# Antibody side chains at a helical surface of S100

The target is a tetrapod S100 protein, a member of a family of small, helical calcium-binding proteins.

Target sequence: MGSELENAMGALISVFHSYSGKEGDKYKLSKKELKDLLQNELGSFLETQKDTESVDKIMHELDENGDGEVDFQEFVVLVATLTVACNTFFWEDS

The site has a largely hydrophobic core that includes target Phe45, Leu46, Ile58 and the helix running through Leu78 to Phe90. Beyond this helix lies an acidic tail of Trp91, Glu92, Asp93 and Ser94. The binder is an antibody Fv, numbered sequentially along each chain.

Starting design: VH: QVQLVQSGAEVKKPGSSVKVSCKASGGTSTYSVDSWVRQAPGQGLEYLGWIILALSFPKYNEKFKGRVTITADKSTSTAYMELSSLRSEDTAVYYCARHKPRHNKYEPGGLYWGQGTMVTVSS VL: DVVMTQSPLSLPVTLGQPASISCRSSQSVPPNNSLYGLYWFQQRPGQSPRRLIYKISNRSSGVPDRFSGSGSGTDFTLKISRVEAEDVGVYYCMQRYFGLGTFGQGTKLEIK

Here is the predicted structure of the unmutated complex.
Amino acid sequence: MGSELENAMGALISVFHSYSGKEGDKYKLSKKELKDLLQNELGSFLETQKDTESVDKIMHELDENGDGEVDFQEFVVLVATLTVACNTFFWEDS
Amino acid sequence: QVQLVQSGAEVKKPGSSVKVSCKASGGTSTYSVDSWVRQAPGQGLEYLGWIILALSFPKYNEKFKGRVTITADKSTSTAYMELSSLRSEDTAVYYCARHKPRHNKYEPGGLYWGQGTMVTVSS
Amino acid sequence: DVVMTQSPLSLPVTLGQPASISCRSSQSVPPNNSLYGLYWFQQRPGQSPRRLIYKISNRSSGVPDRFSGSGSGTDFTLKISRVEAEDVGVYYCMQRYFGLGTFGQGTKLEIK
């Protein structure tokens, strides 16, 4: 049984692979897979647009190599960015 | 210090749109979150939504049924709120507020407010 | 949808006396949730809002220690130990759970 932090790391890994493994390159998130992930896993916190424009912007910000997909490293950056934003919302940075 | 400057007051007709800008001095933080809040005359505060600037990742108040669009331009440190299909009930002061994380001891975090933008909707 | 209810809506107070403002949430607040916040804001006449309290009881930077917040579950309180002239304005509680916040209707504090 892992620690709280170890369990959180495991959950991040598991969520990524459950979506990246559905179609195409099993080790990267397509635009469709990213949209599904955001809506299903972050939908109560964040609202994903029905059109692809918001997803396109997110992919553009994350896609360092320009291949139109999001790898695990880029996904971790997204999660970290969201986590820092949430911390800023709920805790004053002093 | 962070200063947020909003675009000027607007008078609009019902059915039109308004786009309010909110520009920060002192640069853009990757992790800043901009919120938009409005206040009708003599009334309380109400959220419209917010956006994570670095990701253009918005969350909207469902009350507005897709009439609100919040965007950001990271290169200019400017956030925008557009409200379409305006009604007389949308007459209000519209505020932007930035939730800025602390970067280091010389760049403190906090919650910073714009001066407000009066939007009047009348025929 | 969360509803935040404040009482009183109007609060005349003698200068130097204490003031107390209540806020009730229609939904119980989960303890120790990092994605939850209960806040108090002050809006002086003609000014933008200012955050006084975050996460129930923490004073924001620059807020005098005469302001304190407390509460749990559905019931929360903002207290001012000794009201000063500069405290005139409208006070709002606000709950944020998973992002979007909900304000109370406001309490107008006046010096009588």
């Amino acid at each position: 049984m892992g620690s709280e932090l170890e369990n959180a790391m495991g959950a991040l890994i598991s969520v990524f692979h459950s979506y990246s493994g559905k179609e195409g390159d099993k080790y990267k998130l397509s635009k469709k897979e990213l949209k599904d992930l955001l809506q299903n896993e972050l939908g109560s916190f964040l609202e994903t647009q029905k059109d692809t424009e918001s997803v396109d912007k997110i992919m553009h910000e994350l896609d360092e190599n320009g291949d139109g997909e999001v790898d695990f490293q880029e996904f971790v950056v997204l999660v970290a960015t969201l986590t820092v934003a949430c911390n800023t919302f709920f805790w004053e940075d002093s | 210090q962070v200063q947020l400057v909003q675009s000027g007051a607007e008078v609009k007709k019902p059915g039109s749109s308004v786009k309010v800008s909110c520009k920060a001095s002192g640069g853009t933080s990757t992790y800043s979150v901009d919120s938009w809040v409005r206040q009708a005359p003599g009334q309380g505060l109400e959220y419209l939504g917010w956006i994570i600037l670095a990701l253009s990742f918005p969350k909207y108040n469902e009350k507005f049924k897709g009439r609100v669009t919040i965007t950001a331009d990271k290169s200019t440190s400017t956030a925008y709120m557009e409200l379409s299909s305006l009604r007389s009930e949308d007459t209000a002061v519209y505020y932007c507020a930035r939730h800025k994380p602390r970067h280091n001891k010389y760049e403190p975090g906090g919650l910073y407010w714009g001066q407000g933008t009066m939007v009047t909707v009348s025929s | 949808d969360v509803v935040m209810t404040q009482s009183p809506l109007s609060l005349p107070v003698t200068l130097g006396q204490p003031a107390s403002i209540s806020c009730r949430s229609s939904q119980s607040v989960p303890p120790n949730n990092s994605l939850y916040g209960l806040y108090w804001f002050q809006q002086r006449p003609g000014q933008s809002p200012r955050r006084l309290i975050y996460k129930i009881s923490n004073r924001s930077s620059g807020v005098p220690d005469r302001f304190s917040g407390s509460g749990s579950g559905t019931d929360f309180t903002l207290k001012i130990s000794r009201v000063e002239a500069e405290d005139v304005g409208v006070y709002y509680c606000m709950q944020r759970y998973f992002g979007l916040g909900t304000f109370g209707q406001g309490t107008k504090l006046e010096i009588k």

All structures and binding outcomes here are computational estimates, and none has been measured. Each candidate is made from the best design so far and compared with it.

## The heavy-chain loops and their light-chain neighbours

The first candidate puts arginine in place of heavy-chain Gly109 and is predicted to weaken binding. This CDR-H3 glycine only grazes target Asp93. A positive charge might seem to suit the acidic tail, but the altered complex cannot be modelled reliably, so the reason for the loss is uncertain. The glycine stays.

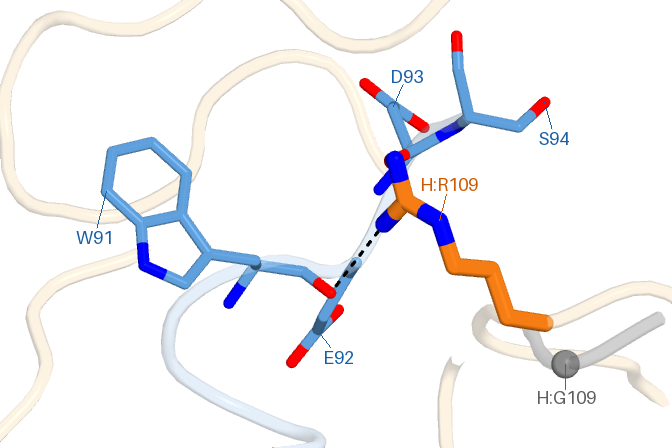
Arginine in place of heavy-chain Gly109 near target Trp91 to Ser94, with the old residue in gray, the new one in orange and the target's residues in blue. Only one of the repeated predictions is pictured each time, with dashes for its possible hydrogen bonds; the discussion ignores those that don't recur across predictions.

The next candidate combines leucine in place of heavy-chain Phe57, isoleucine in place of light-chain Phe98 and serine in place of light-chain Leu100. It comes out ahead in the prediction. In CDR-H2, the leucine keeps target Ile58 but gives up Leu38 and Leu46, while heavy-chain Lys59 leaves target Phe45. In CDR-L3, the isoleucine meets target Ser44, Phe45 and Phe90, where the phenylalanine meets only Phe45. Neither residue at light-chain position 100 makes a lasting contact. A compact, branched side chain may fit better among the target's rings, although no swap can take the credit alone. All three are carried forward.

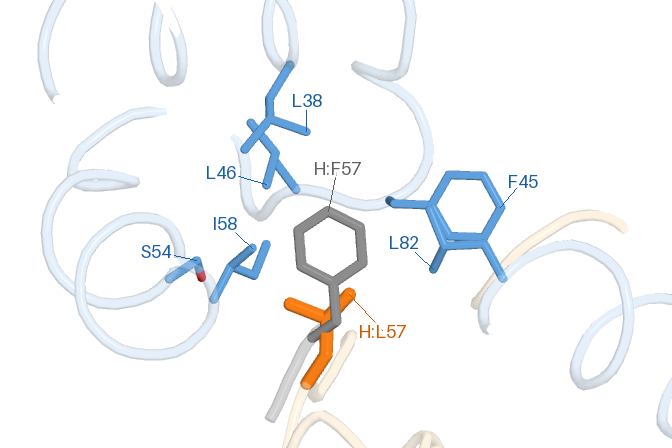
Leucine in place of heavy-chain Phe57, with target residues including Leu38, Leu46 and Ile58.

Leucine in place of heavy-chain Tyr31, together with aspartate in place of light-chain Leu35, gives a large predicted loss. The CDR-H1 tyrosine spans target Thr81 and Val84, whereas leucine reaches only Val84. In CDR-L1, Leu35 rests against target Cys86 and Phe90, which aspartate hardly touches. Reduced coverage of the helix and a charge beside a nonpolar patch could both contribute. Neither swap is kept.

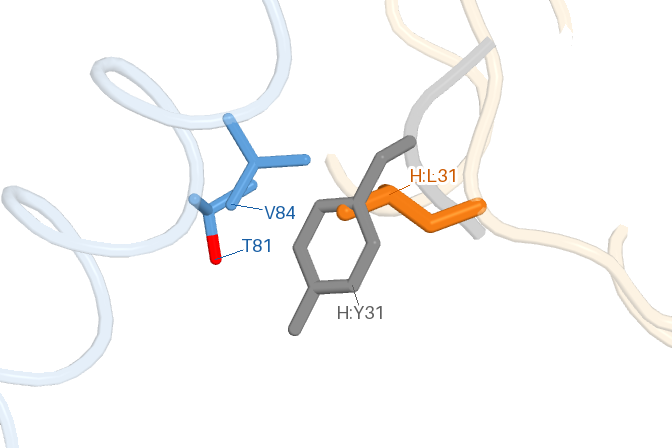
Leucine in place of heavy-chain Tyr31, beside target Thr81 and Val84.

A candidate with lysine in place of heavy-chain Ser56 and methionine in place of light-chain Leu35 is predicted to bind more weakly. Like the serine, the lysine brushes target Lys57, and it approaches Glu61 without forming a salt bridge. The methionine retains target Cys86 but trades Phe90 for Phe45. Repulsion between the lysines or poorer packing on Phe90 might be responsible, and the pair is dropped.

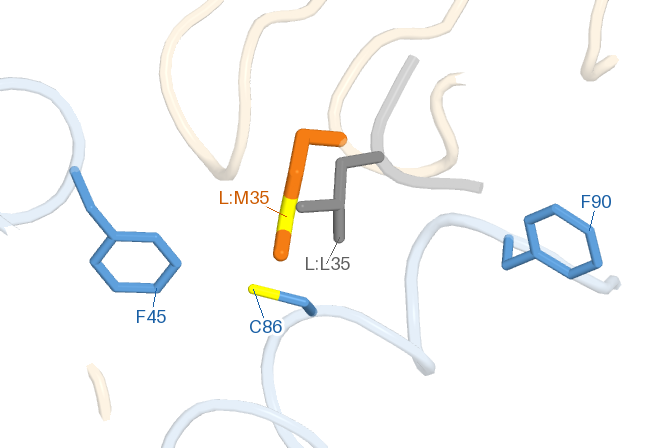
Methionine in place of light-chain Leu35, with target Phe45, Cys86 and Phe90.

Histidine in place of heavy-chain Gly110 is predicted to be damaging. The glycine lies lightly against target Asp93, while the histidine packs against Ser94 and hydrogen-bonds to it. Nearby, heavy-chain Arg102 gains a salt bridge to target Asp93. However, heavy-chain Trp50 loses target Phe89, and heavy-chain Leu55 loses target Leu78. New polar contacts on the tail apparently fail to repay lost hydrophobic packing, and Gly110 is retained.

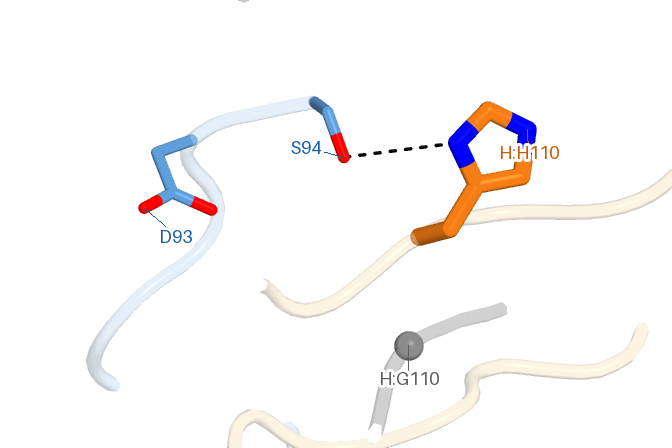
Histidine in place of heavy-chain Gly110, beside target Asp93 and Ser94.

## The light chain at the aromatic patch

Leucine in place of light-chain Ile98 is predicted to be tolerated, with little change. It keeps target Ser44 and Phe45 but lets go of Phe90, while heavy-chain Lys59 picks up target Ser44. The two isomers offer similar nonpolar bulk, which probably explains the tie. Isoleucine remains.

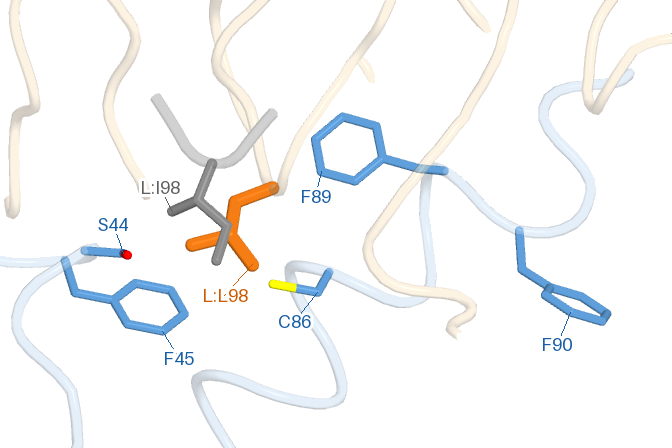
Leucine in place of light-chain Ile98, with target residues including Ser44, Phe45 and Phe90.

Threonine in place of light-chain Tyr36 is predicted to strengthen binding. Either residue makes only glancing contact with target Phe90, so direct packing does not explain the gain. The difference appears at light-chain Tyr39, which acquires a hydrogen bond to the backbone of target Phe90. The smaller side chain may let CDR-L1 settle into a more favorable position. Thr36 joins the best design so far.

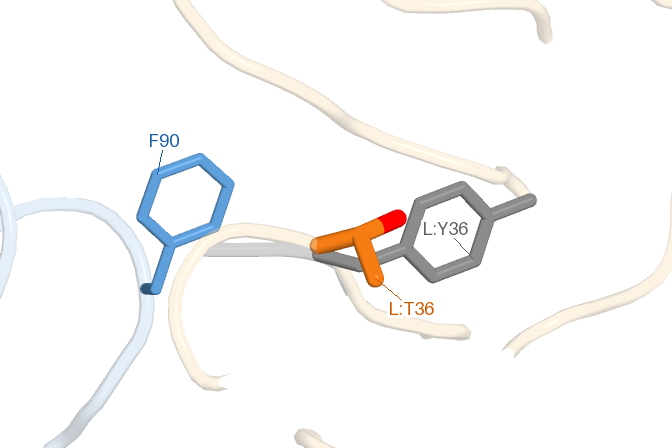
Threonine in place of light-chain Tyr36, near target Phe90.

With histidine in place of light-chain Arg96, predicted binding is about the same. Both CDR-L3 side chains lie against target Phe89 and Phe90, but histidine lacks arginine's hydrogen bond to the Phe89 backbone. Light-chain Leu35 also loses target Phe90, while heavy-chain Arg102 and Gly109 engage target Asp93. These changes may cancel, and the swap is not adopted.

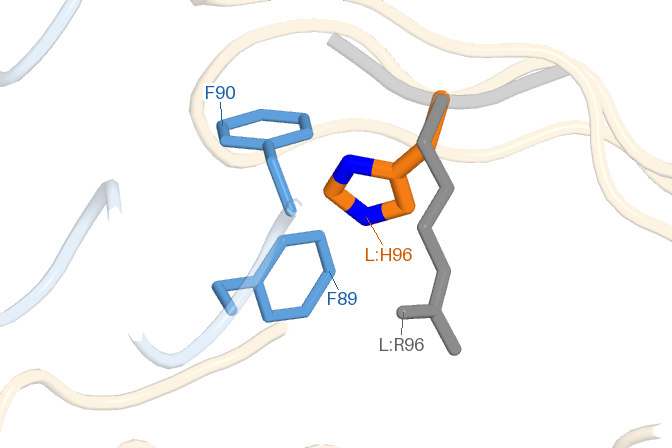
Histidine in place of light-chain Arg96, with target Phe89 and Phe90.

Serine in place of light-chain Tyr97 comes out level in the prediction. Both residues only skim target Phe89 and Phe90, suggesting that the ring contributes little directly. Heavy-chain contacts from Trp50 to target Phe45 and from Lys65 to target Gln49 disappear without evident cost. The tyrosine stays.

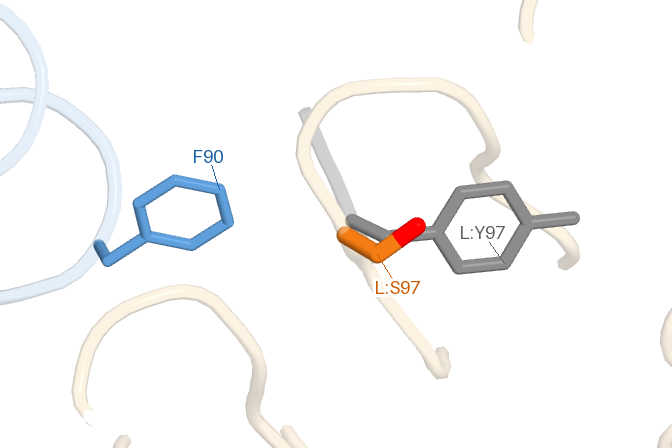
Serine in place of light-chain Tyr97, near target Phe90.

## The hydrophobic core and the acidic tail

Arginine in place of heavy-chain Trp50, arginine in place of heavy-chain Pro58 and histidine in place of heavy-chain Lys100 together fall far behind in the prediction. Beforehand, Trp50 lies against target Phe45 and Phe89, whereas Pro58 merely grazes target Phe45 and Glu47, and Lys100 grazes target Thr88. No dependable structure emerges for this candidate. Replacing an aromatic ring with a charge in the core is a plausible cause, but it cannot be separated from the other swaps. All are discarded.

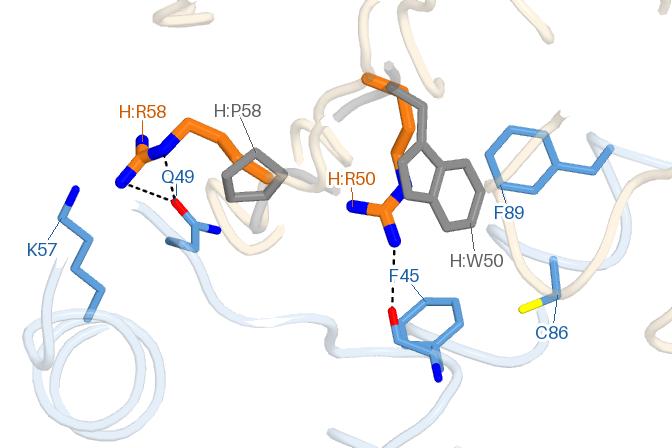
Arginines in place of heavy-chain Pro58 and Trp50, with target residues including Phe45, Lys57 and Phe89.

Glutamate in place of light-chain Ser60 brings a predicted loss. The CDR-L2 serine hydrogen-bonds to target Glu92, while glutamate only brushes Ser94. The salt bridge from light-chain Arg51 to target Glu92 also disappears. An added negative charge probably repels the acidic tail, and the swap is set aside.

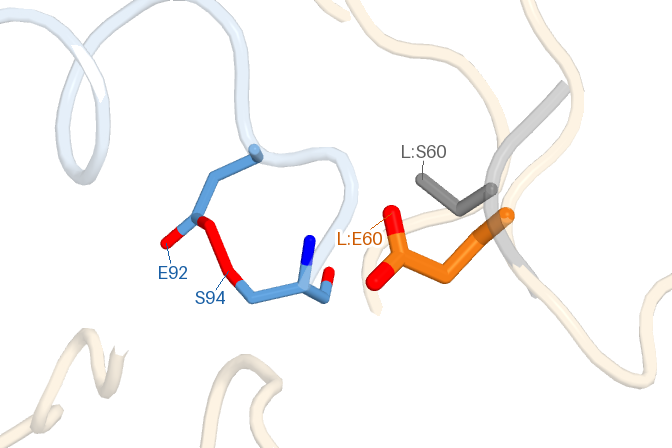
Glutamate in place of light-chain Ser60, with target Glu92 and Ser94.

Pairing threonine in place of heavy-chain Tyr31 with leucine in place of light-chain Ile98 is predicted to weaken binding. The threonine loses target Thr81 and Val84 and finds no stable partner. The leucine keeps target Ser44 and Phe45 and exchanges Phe90 for Cys86. Because this leucine alone is tolerated in a closely related design, the missing tyrosine ring is the likelier cause. Neither swap goes forward.

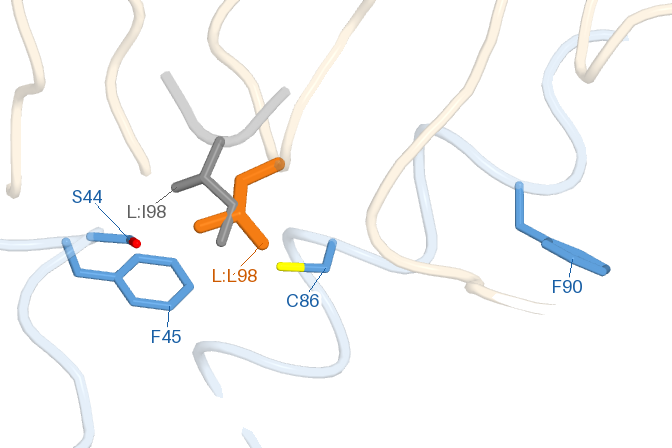
Leucine in place of light-chain Ile98, with target Ser44, Phe45, Cys86 and Phe90.

Alanines in place of light-chain Ser60 and light-chain Arg96 are together predicted to be advantageous. Ala60 gives up the hydrogen bond to target Glu92. Ala96 gives up the one to the target Phe89 backbone but still packs against Phe89 and Phe90. Heavy-chain Arg102 now lies against target Asp93, and heavy-chain Gly109 forms a backbone hydrogen bond with that aspartate.

Those Asp93 contacts also appear with light-chain His96, which brings no predicted gain, so they are not a full explanation. Removing a bulky, charged side chain from beside the target's rings may help, but neither alanine is tested alone. Both are carried forward.

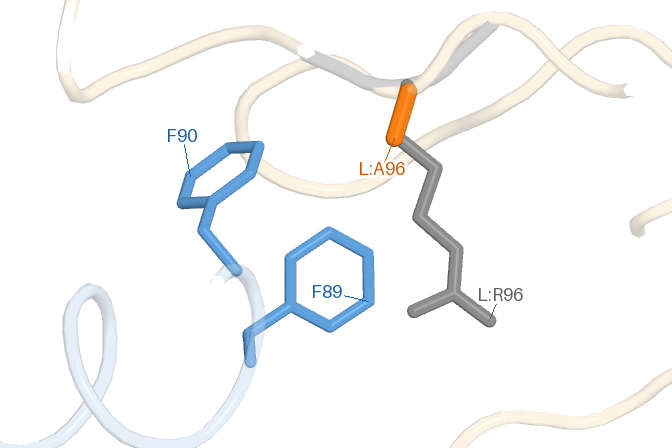
Alanine in place of light-chain Arg96, with target Phe89 and Phe90.

Another candidate has valine in place of heavy-chain Trp50, tyrosine in place of light-chain Ala60 and valine in place of light-chain Ser100. It is predicted to bind much more weakly. Val50 keeps none of the tryptophan's packing against target Phe45 and Phe89. Light-chain Tyr60 only skims target Glu92 and Asp93, and Val100 loses serine's faint contact with target Phe89. The lost aromatic packing suggests that heavy-chain position 50 needs size as well as hydrophobicity, though the other swaps may share the blame. None is kept.

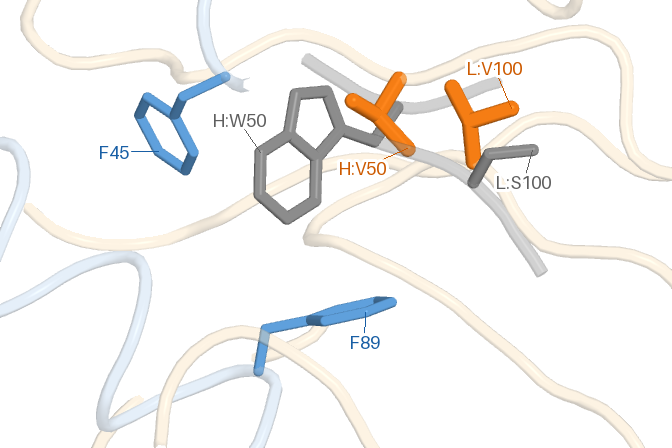
Valines in place of heavy-chain Trp50 and light-chain Ser100, with target Phe45 and Phe89.

Aspartate in place of light-chain Ala60, with phenylalanine in place of light-chain Tyr97, comes out behind in the prediction. Unlike alanine, the aspartate packs against target Asp93 and hydrogen-bonds to the Ser94 backbone, but light-chain Arg51 again loses its salt bridge to target Glu92. Phe97, like the tyrosine, hardly reaches target Phe89 and Phe90. The resemblance to the glutamate candidate points to negative charge as the probable problem. Both swaps are dropped.

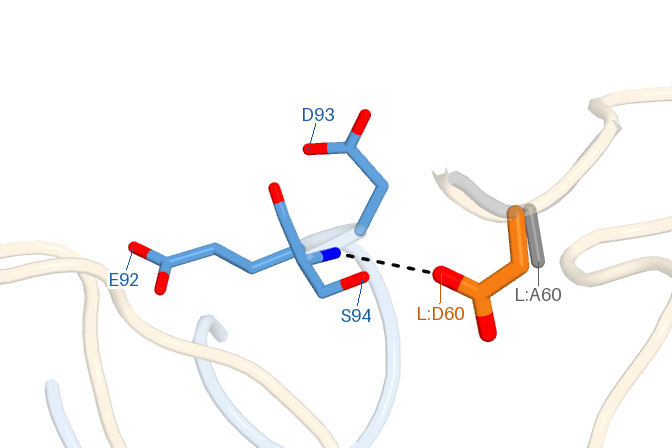
Aspartate in place of light-chain Ala60, with target Glu92, Asp93 and Ser94.

Lysine in place of light-chain Ile98 is predicted to be severely damaging. It keeps target Ser44 and forms a salt bridge with Glu47, but abandons Phe45 and Phe90. Heavy-chain Ile52, Leu57 and Lys59 also lose their packing against target Phe45, Ile58 and Leu46, respectively. The ion pair seems a poor exchange for hydrophobic contact across both chains, and isoleucine stays.

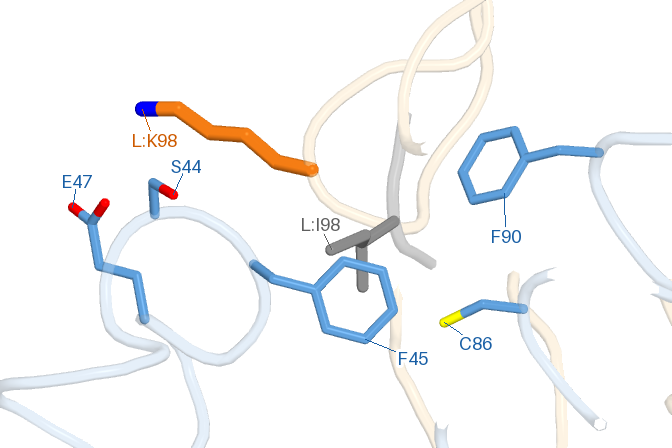
Lysine in place of light-chain Ile98, with target residues including Phe45, Glu47 and Phe90.

## The interface as a whole

The best design overall is the candidate with the paired alanines, which is predicted to bind far more tightly than the start. Its accumulated swaps are heavy-chain Leu57 and light-chain Thr36, Ala60, Ala96, Ile98 and Ser100.

Final design: VH: QVQLVQSGAEVKKPGSSVKVSCKASGGTSTYSVDSWVRQAPGQGLEYLGWIILALSLPKYNEKFKGRVTITADKSTSTAYMELSSLRSEDTAVYYCARHKPRHNKYEPGGLYWGQGTMVTVSS VL: DVVMTQSPLSLPVTLGQPASISCRSSQSVPPNNSLTGLYWFQQRPGQSPRRLIYKISNRASGVPDRFSGSGSGTDFTLKISRVEAEDVGVYYCMQAYIGSGTFGQGTKLEIK

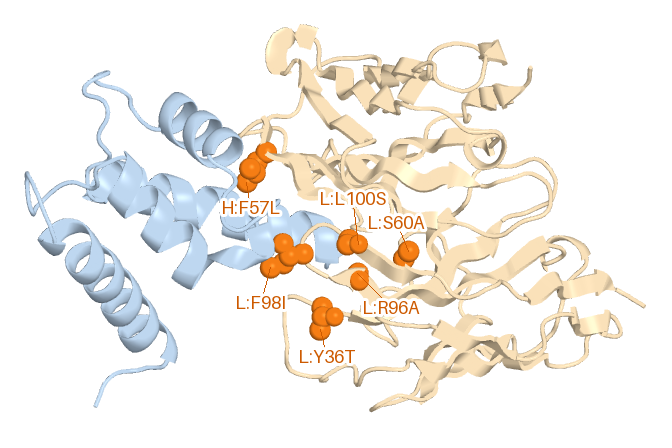
The final complex, with the target in pale blue, the binder in pale orange and the side chains that differ from the start as orange spheres.

The predictions favor a binder that covers target Phe45, Phe89 and Phe90 with nonpolar side chains of suitable size. That means a large aromatic residue at heavy-chain position 50, isoleucine or leucine at light-chain position 98, and leucine at light-chain position 35. Along the helix, they favor keeping heavy-chain Tyr31 over the shorter residues tried. They also favor the smaller threonine at light-chain position 36 and, as a pair, alanines at light-chain positions 60 and 96. Several of these preferences rest on combined swaps and are correspondingly less certain.

Near the tail, the predictions favor retaining heavy-chain Gly109 and Gly110 and the salt bridge from light-chain Arg51 to target Glu92. They disfavor an acidic residue at light-chain position 60, new charges against the hydrophobic core, and polar contacts gained at the expense of packing on that core.